# Mutating a nanobody against a Dabb family protein

The target is a Dabb family protein from the Terrabacteria group: MVRHVALFRWKDGTTAADVSRVEEGLRPLPSQIPCIRAYRFGRDLGIQEGNADFAVVADFEDEDGLRTYAEHPIHVAVVSERIRPLVRSREAIQYVIEDSD

The starting nanobody, numbered sequentially along its chain: QVQLQESGGGLVQAGGSLRLSCTTSGFIEGIKVLSWFRQAPGEEREFVGAIFIYSDVTYYADSVKGRFTISRDNAKNTFYLQMNSLKTEDTAVYYCAATTDFFGWPWDEEDYDYWGQGTQVTVSS

The predicted pose of the binder on its target:
């Protein structure tokens, strides 16, 4: 399986309500994009200085699923409408993981 | 070296059509997204539309949706911007761009590594 991890740092002035709108946009994606095998996201706990603010973790069977997700219109709309306006910086990594089942 | 070259710009009447081409020369290994941007005099460069190489899925700025279409010809290493129902506000220099970023944001010009030199499109009223 392939795991995609994205870490975001928000712009100054980003509110908890703004982040809630991001979460509301992300929450239905696993049911709308069948190639997503697992999908987790959340806010940083604030226990360590210098951490990113928010993470998305998405699992796919293979690279084809990952590319389908990345380019999917529903995912692109959530990113463009809710995430991109808040982002100061973004980092991402993709790596192989063992199948969980 | 990788180079992008636009062609097909020119003068056209409002309501008319024009087709831009972007040809890639050299090796662009790992291209993930090809896009068009435009810049009117005195304005910032703005996103027009993109095509994702893996799926051929296209994404457009709201200002051009339904009027512009992006397509590719892989055999010629060329991609196109078909512009229909042109308006005077479409007057700009049009640039093609490419990125190898797997999750590049197609609307963010900072994510593009390779750029053409631009081709002028002028829409007269």
């Amino acid at each position: 399986m392939v795991r995609h991890v994205a870490l975001f740092r928000w712009k100054d002035g980003t509110t908890a309500a703004d982040v809630s709108r991001v979460e509301e946009g992300l929450r239905p994606l696993p049911s709308q994009i069948p190639c997503i095998r697992a999908y987790r996201f959340g806010r940083d706990l604030g226990i360590q200085e210098g951490n990113a603010d928010f993470a998305v973790v998405a699992d796919f069977e293979d690279e084809d699923g990952l590319r389908t997700y990345a380019e999917h219109p529903i995912h692109v709309a959530v990113v463009s409408e809710r995430i991109r306006p808040l982002v100061r910086s973004r980092e991402a990594i993709q790596y192989v993981i063992e199948d969980s089942d | 070296q990788v180079q992008l070259q636009e062609s097909g710009g020119g003068l056209v009447q409002a309501g008319g059509s024009l087709r831009l081409s972007c040809t890639t020369s050299g090796f662009i290994e790992g291209i993930k997204v090809l896009s068009w941007f435009r810049q009117a005099p005195g304005e910032e460069r703005e996103f027009v539309g993109a095509i994702f190489i893996y799926s051929d899925v296209t994404y457009y700025a709201d200002s051009v949706k339904g009027r512009f279409t992006i397509s590719r010809d892989n055999a010629k290493n060329t991609f196109y911007l078909q512009m229909n129902s042109l308006k005077t506000e479409d007057t700009a220099v049009y640039y093609c761009a490419a990125t190898t970023d797997f999750f590049g944001w197609p609307w963010d010009e900072e994510d593009y590594d390779y750029w053409g030199q631009g081709t002028q499109v002028t829409v007269s009223s």

All structures and outcomes here are computed predictions, and none has been measured.

## W105→D

Replacing W105 in the nanobody's CDR3 with aspartate leaves predicted binding about the same. The tryptophan lies against target V79, R84, V87 and R90, whereas aspartate keeps only R84 and adds a hydrogen bond to target S80. That bond may offset the lost packing. The starting sequence remains the baseline.

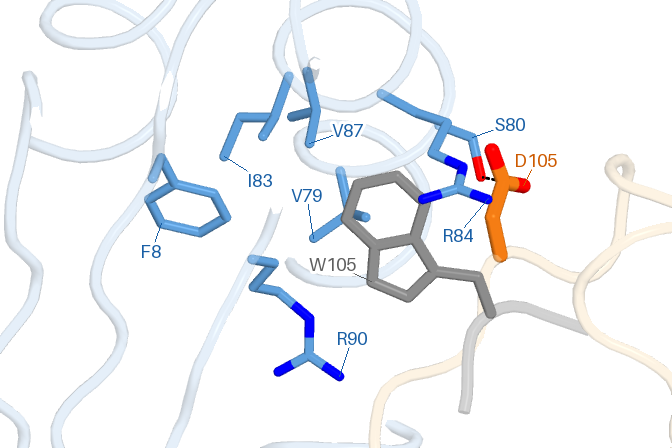
W105→D, with the old side chain in gray, the new one in orange and target residues, including V79, S80, R84 and R90, in blue. In every panel, a dashed line is a polar contact in that particular model; the discussion ignores those that don't recur across predictions.

## P106→I

The neighboring mutation P106→I is predicted to strengthen binding. Neither residue makes a lasting contact with the target, but binder W105 now reaches target I83, and binder K32 is no longer close to the like charge of target R67. The effect is probably indirect: removing proline's backbone constraint may let CDR3 settle differently. This design becomes the baseline.

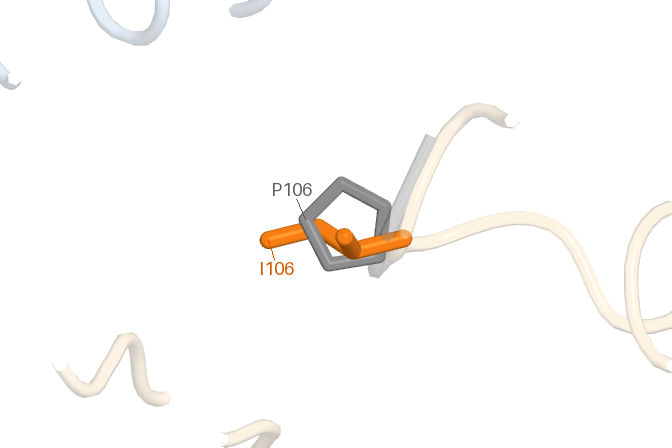
P106→I, with no target residue near enough to be drawn.

## Y54→A

In CDR2, Y54→A makes little difference to predicted binding. The tyrosine rests on target R67 and E71, and alanine retains only R67. Binder S55 also loses its backbone hydrogen bond to E71, but binder Y59 and F102 gain contacts with target P73 and A70, respectively, which may compensate. The baseline keeps Y54.

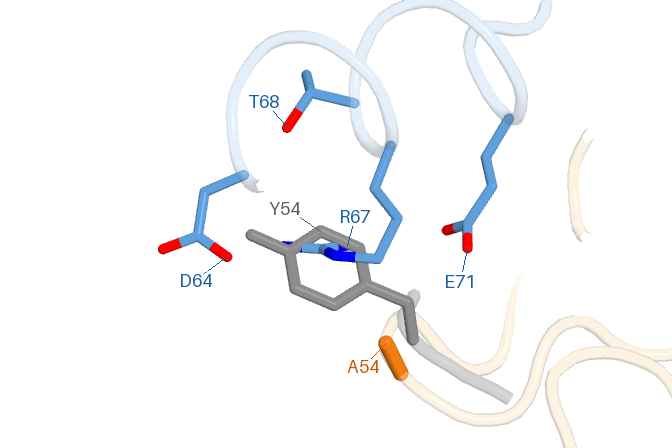
Y54→A beside target D64, R67, T68 and E71.

## G104→E

A design with G104→E in CDR3 is level with the baseline by the score. Glycine only grazes target R90, while glutamate reaches H4 on a target strand. The adjacent binder residues shift: F103 exchanges target H4 and L66 for E71, and F102 exchanges target R67 for A70 and Q94. Contacts seem to be redistributed without net benefit, and the mutation is not kept.

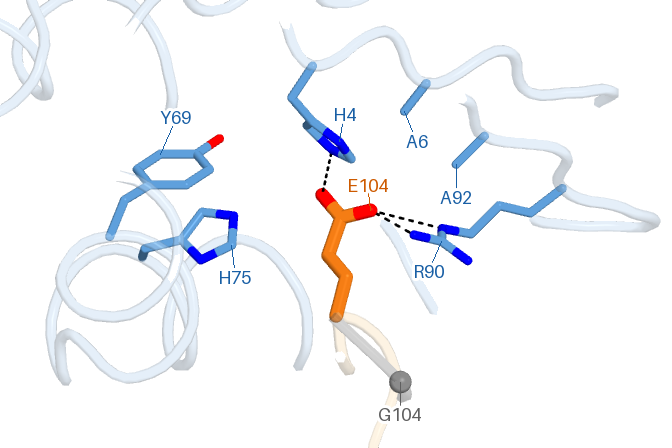
G104→E, with the old binder laid onto the new pose, near target H4, Y69, H75 and R90.

## G104→L

With leucine at the same position, predicted binding is weaker. The glancing contact with target R90 disappears, and leucine finds no stable partner. The contacts explain little, but a side chain here may carry a conformational cost that glutamate offsets through new contacts and leucine does not. G104 stays.

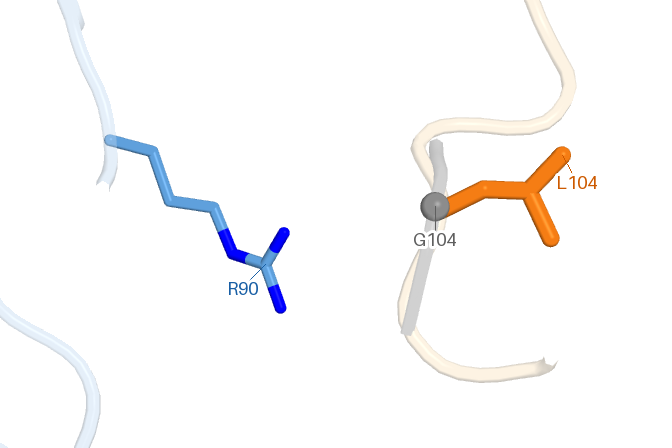
G104→L near target R90.

## V57→N

The CDR2 mutation V57→N is predicted to boost binding. Valine has no consistent contact with the target, whereas asparagine forms a hydrogen bond to the backbone of target E71. Binder S55 also packs against that glutamate now. E71 lies at the end of a helix, where backbone carbonyls often lack partners, so an amide donor plausibly suits the spot. N57 joins I106 in the baseline.

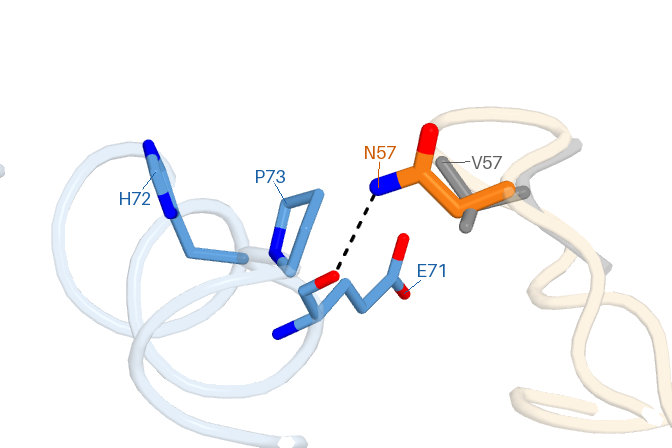
V57→N beside target E71, H72 and P73.

## Y59→L

Changing Y59 in CDR2 to leucine gives a design that is inferior by the score. In the baseline, the tyrosine hydrogen-bonds to the backbone of target E71 and covers target P73 and V76. Leucine merely brushes V76, and binder W105 loses target I83. A shorter side chain without a hydroxyl apparently cannot do either of tyrosine's jobs, so Y59 is retained.

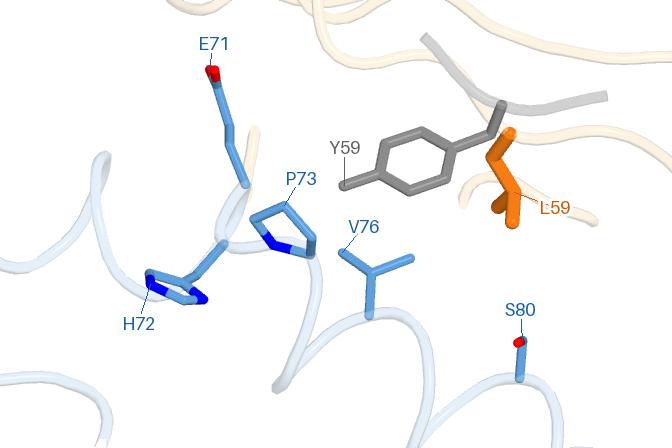
Y59→L with target E71, P73, V76 and S80.

## Y54→F

Predicted binding is essentially unchanged by Y54→F. Phenylalanine sits against target R67 and E71 just as tyrosine does, which suggests that the hydroxyl contributes little at this position. The baseline stays as it is.

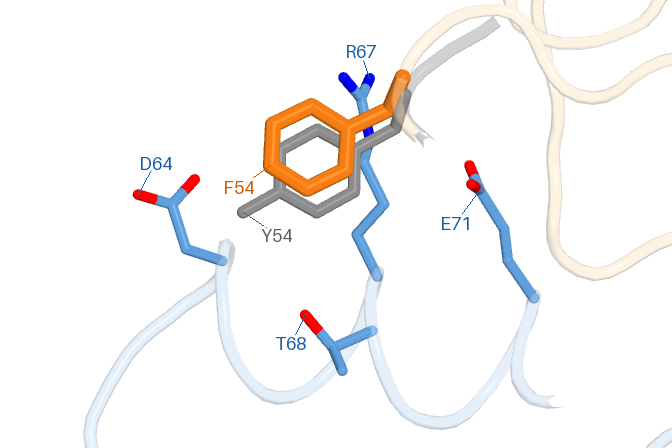
Y54→F beside target D64, R67, T68 and E71.

## Y59→I

Isoleucine at binder position 59 is predicted to weaken binding greatly. It holds on to target V76 but loses P73 and the hydrogen bond to the E71 backbone. Packing also lapses between binder S55 and target E71, and between binder W105 and target I83. Both aliphatic replacements point to a need for tyrosine's reach and hydrogen bond, although the contacts do not clearly explain why isoleucine costs so much. The mutation is discarded.

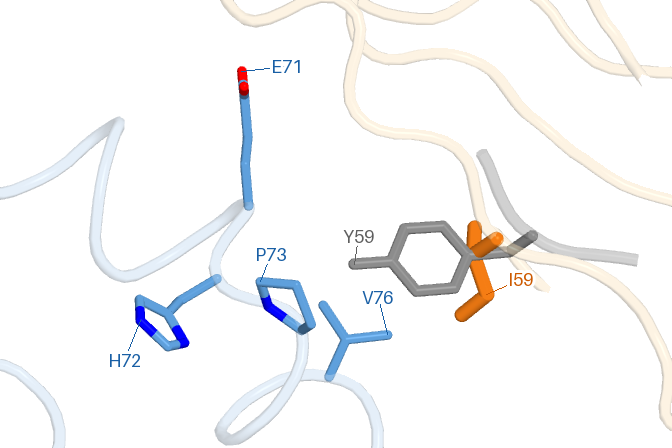
Y59→I with target E71, H72, P73 and V76.

## S55→D

The mutation S55→D, in CDR2, is predicted to diminish binding. Serine hydrogen-bonds to target E71 through both its backbone and its side chain. Aspartate preserves the backbone bond and the packing, but replaces the hydroxyl donor with a negative charge beside the glutamate. Trading a hydrogen bond for repulsion is the likely cost, and the baseline keeps serine.

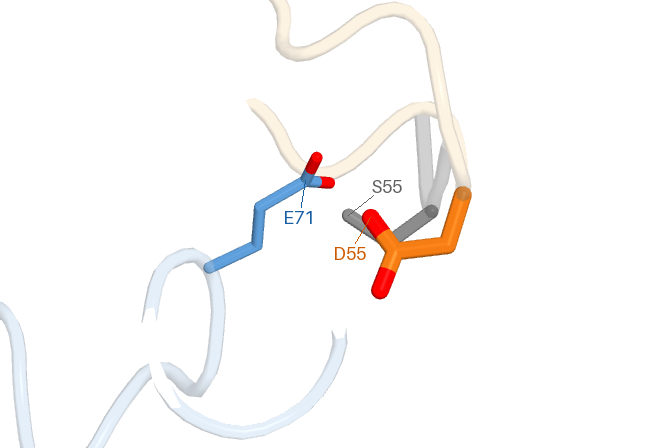
S55→D next to target E71.

## F103→L

With F103→L in CDR3, the design is superior by the score. Phenylalanine contacts target H4, L66, Y69 and A70, and its backbone hydrogen-bonds to target R90. Leucine keeps only L66 from that set and adds target Q94, while binder F102 gains target A70. The smaller hydrophobic side chain may fit more comfortably between helix and strand, though the contacts alone would not suggest an improvement. L103 is carried into the baseline.

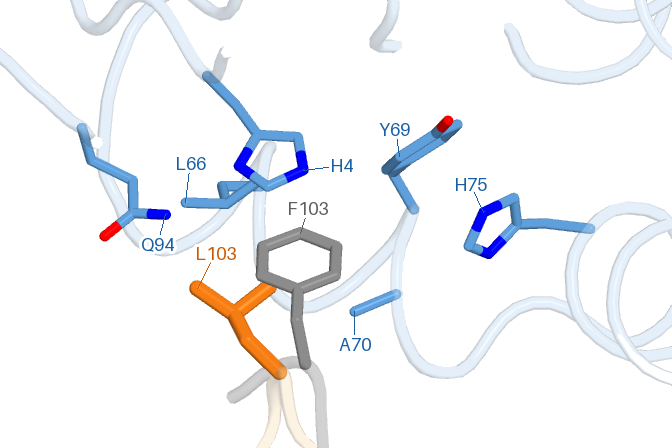
F103→L among target H4, L66, Y69, A70 and Q94.

## Y54→A alongside N57 and L103

On the updated baseline, Y54→A again has no clear effect on predicted binding. Alanine scarcely reaches target R67 and E71, where the ring lay, and binder S55 loses its packing against E71. The ring thus appears dispensable despite its place in the interface. The mutation is not adopted.

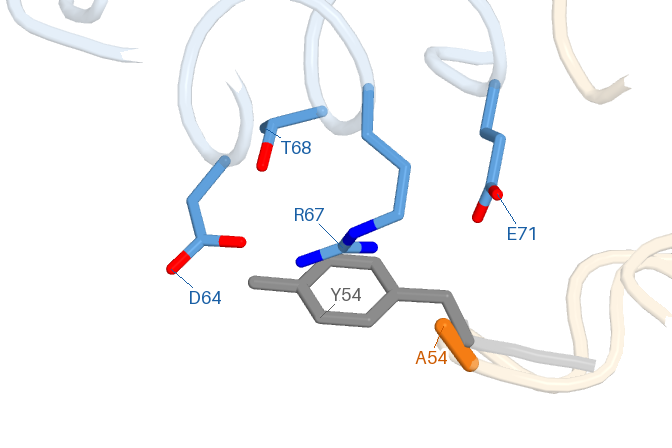
Y54→A near target D64, R67, T68 and E71.

## L103→N

Predicted binding is much weaker after L103→N. The backbone hydrogen bond to target R90 returns, but packing against target L66 and Q94 is lost. Binder Y54 and S55 also give up contacts with target E71, including the S55 backbone bond. Asparagine is close to leucine in size, so its polarity is the probable fault at a site bordered by L66. Leucine stays.

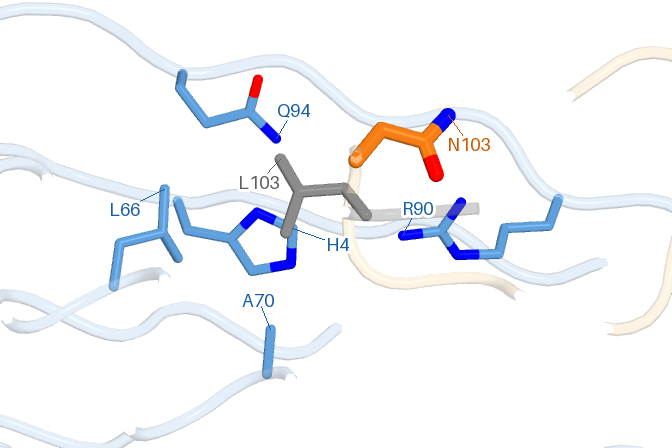
L103→N among target H4, L66, A70, R90 and Q94.

## D111→E

Lengthening D111 in CDR3 to glutamate yields a design comparable to the baseline by the score. Aspartate forms a salt bridge with target R90, while glutamate has no persistent contact, and binder F102 loses target A70. The bridge may be worth little, as is common for ion pairs exposed to water. D111 remains.

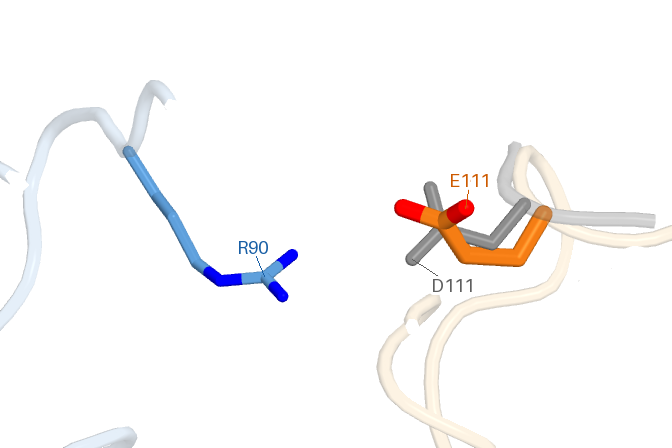
D111→E near target R90.

## F102→E

The CDR3 mutation F102→E is predicted to weaken binding. Phenylalanine spans L66, R67 and A70 along a target helix. Glutamate makes a salt bridge with R67, but leaves L66 and A70 and approaches the negative charge of target E71. The new ion pair seems insufficient to repay that repulsion and the lost nonpolar contact, so the baseline keeps F102.

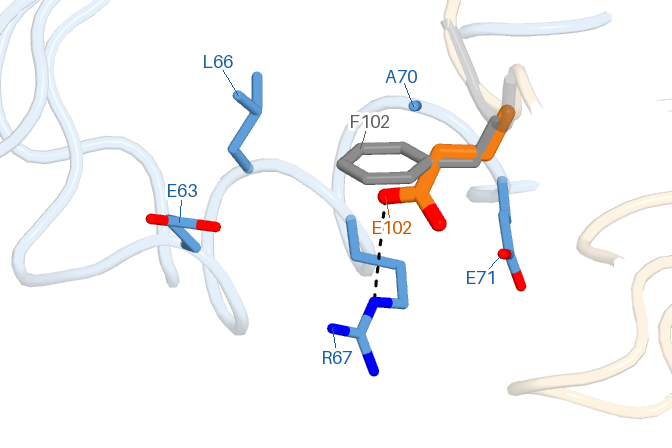
F102→E against target L66, R67, A70 and E71.

## F102→V

Valine at binder position 102 is also inferior by the score. It touches target R67 and E71 but misses L66 and A70. Binder K32 parts from target R67, and binder Y54 from target E71. Since both replacements lose L66 and A70, the position probably needs a large nonpolar surface as well as hydrophobic character. Valine is not kept.

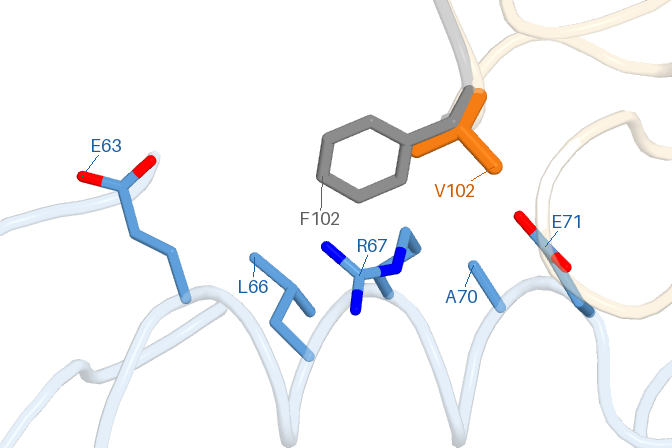
F102→V against target L66, R67, A70 and E71.

## G104→Q

Introducing G104→Q is predicted to diminish binding sharply. Like leucine, glutamine loses glycine's faint contact with target R90 and gains nothing lasting. The contacts do not account for so large an effect. The loop may favor glycine's flexibility unless a side chain finds a compensating partner, as glutamate did on an earlier baseline. Glycine is retained.

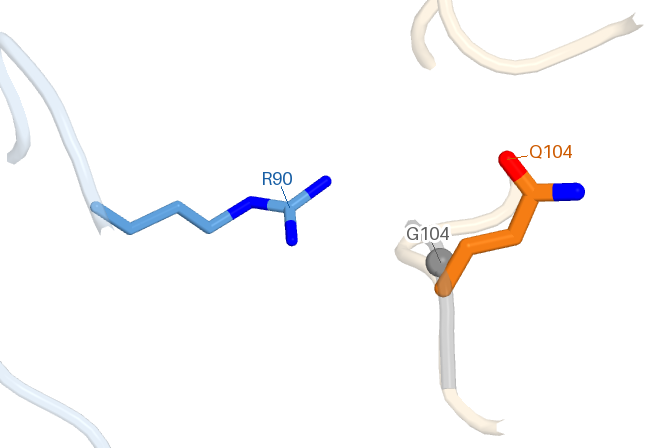
G104→Q near target R90.

## D108→W

A design with D108→W in CDR3 is far inferior by the score. Aspartate forms a salt bridge with target R84, whereas tryptophan lies against target S80, R84 and P85. Contacts change widely: binder Y54 gains a hydrogen bond to target D64 and binder D101 a salt bridge with target R90, but binder F102 loses target R67 and binder L103 loses target L66. The lost charge pair and displacement by the bulky ring may both contribute. D108 stays.

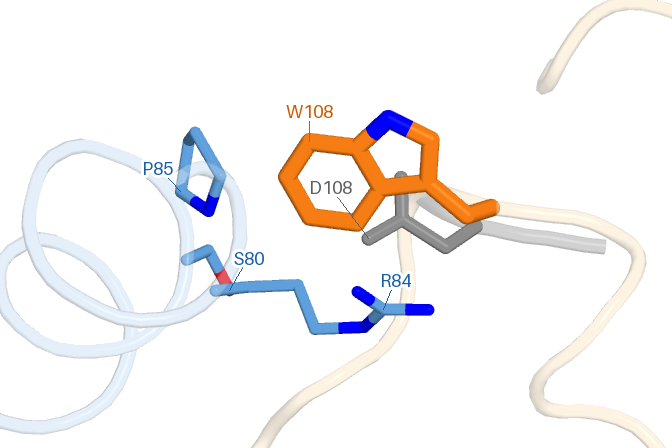
D108→W, with the old binder laid onto the new pose, beside target S80, R84 and P85.

## N57→H

Predicted binding holds roughly steady with N57→H in CDR2. Histidine gives up the hydrogen bond to the backbone of target E71 and instead rests against E71 and P73. Either way of engaging this patch seems to serve, and the original valine offered neither. The baseline keeps N57.

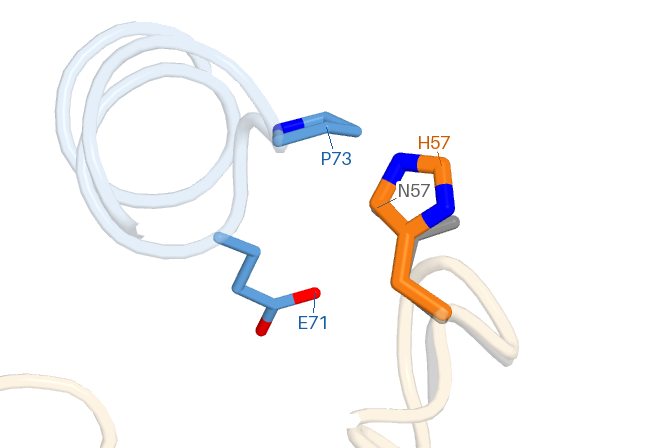
N57→H beside target E71 and P73.

## P106→I, V57→N and F103→L together

The best design carries these three mutations. Its predicted binding is much stronger than that of the starting nanobody, and its interface is modelled with confidence.

Its sequence is: QVQLQESGGGLVQAGGSLRLSCTTSGFIEGIKVLSWFRQAPGEEREFVGAIFIYSDNTYYADSVKGRFTISRDNAKNTFYLQMNSLKTEDTAVYYCAATTDFLGWIWDEEDYDYWGQGTQVTVSS

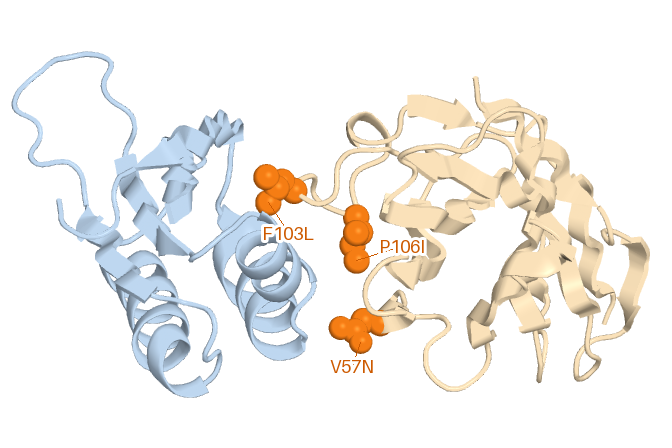
The final complex, with the target in pale blue, the binder in pale orange and the side chains from V57→N, F103→L and P106→I as orange spheres.

## What the predictions favor against this target

In CDR2, the predictions favor neutral polar groups around target E71. Binder S55 supplies a hydroxyl, position 57 works with asparagine or histidine, and Y59 combines a bond to the target backbone with packing on target P73 and V76. A negative charge at 55 and leucine or isoleucine at 59 are disfavored, while position 54 tolerates alanine or phenylalanine.

In CDR3, they favor hydrophobic side chains of suitable size around target L66: a broad ring at binder position 102 and leucine at 103. Glutamate or valine at 102 and asparagine at 103 are best avoided. Glycine is the safe choice at 104, where glutamate is tolerated but leucine and glutamine are not, and isoleucine is preferred to proline at 106.

Binder W105 and W107 cover the target helix around V79 and R84, although aspartate can replace W105 in the starting design and W107 is untested. Of the binder's salt bridges, the one from D111 to target R90 appears expendable. Opposite target R84, the predictions strongly favor the small, acidic D108 over a bulky tryptophan.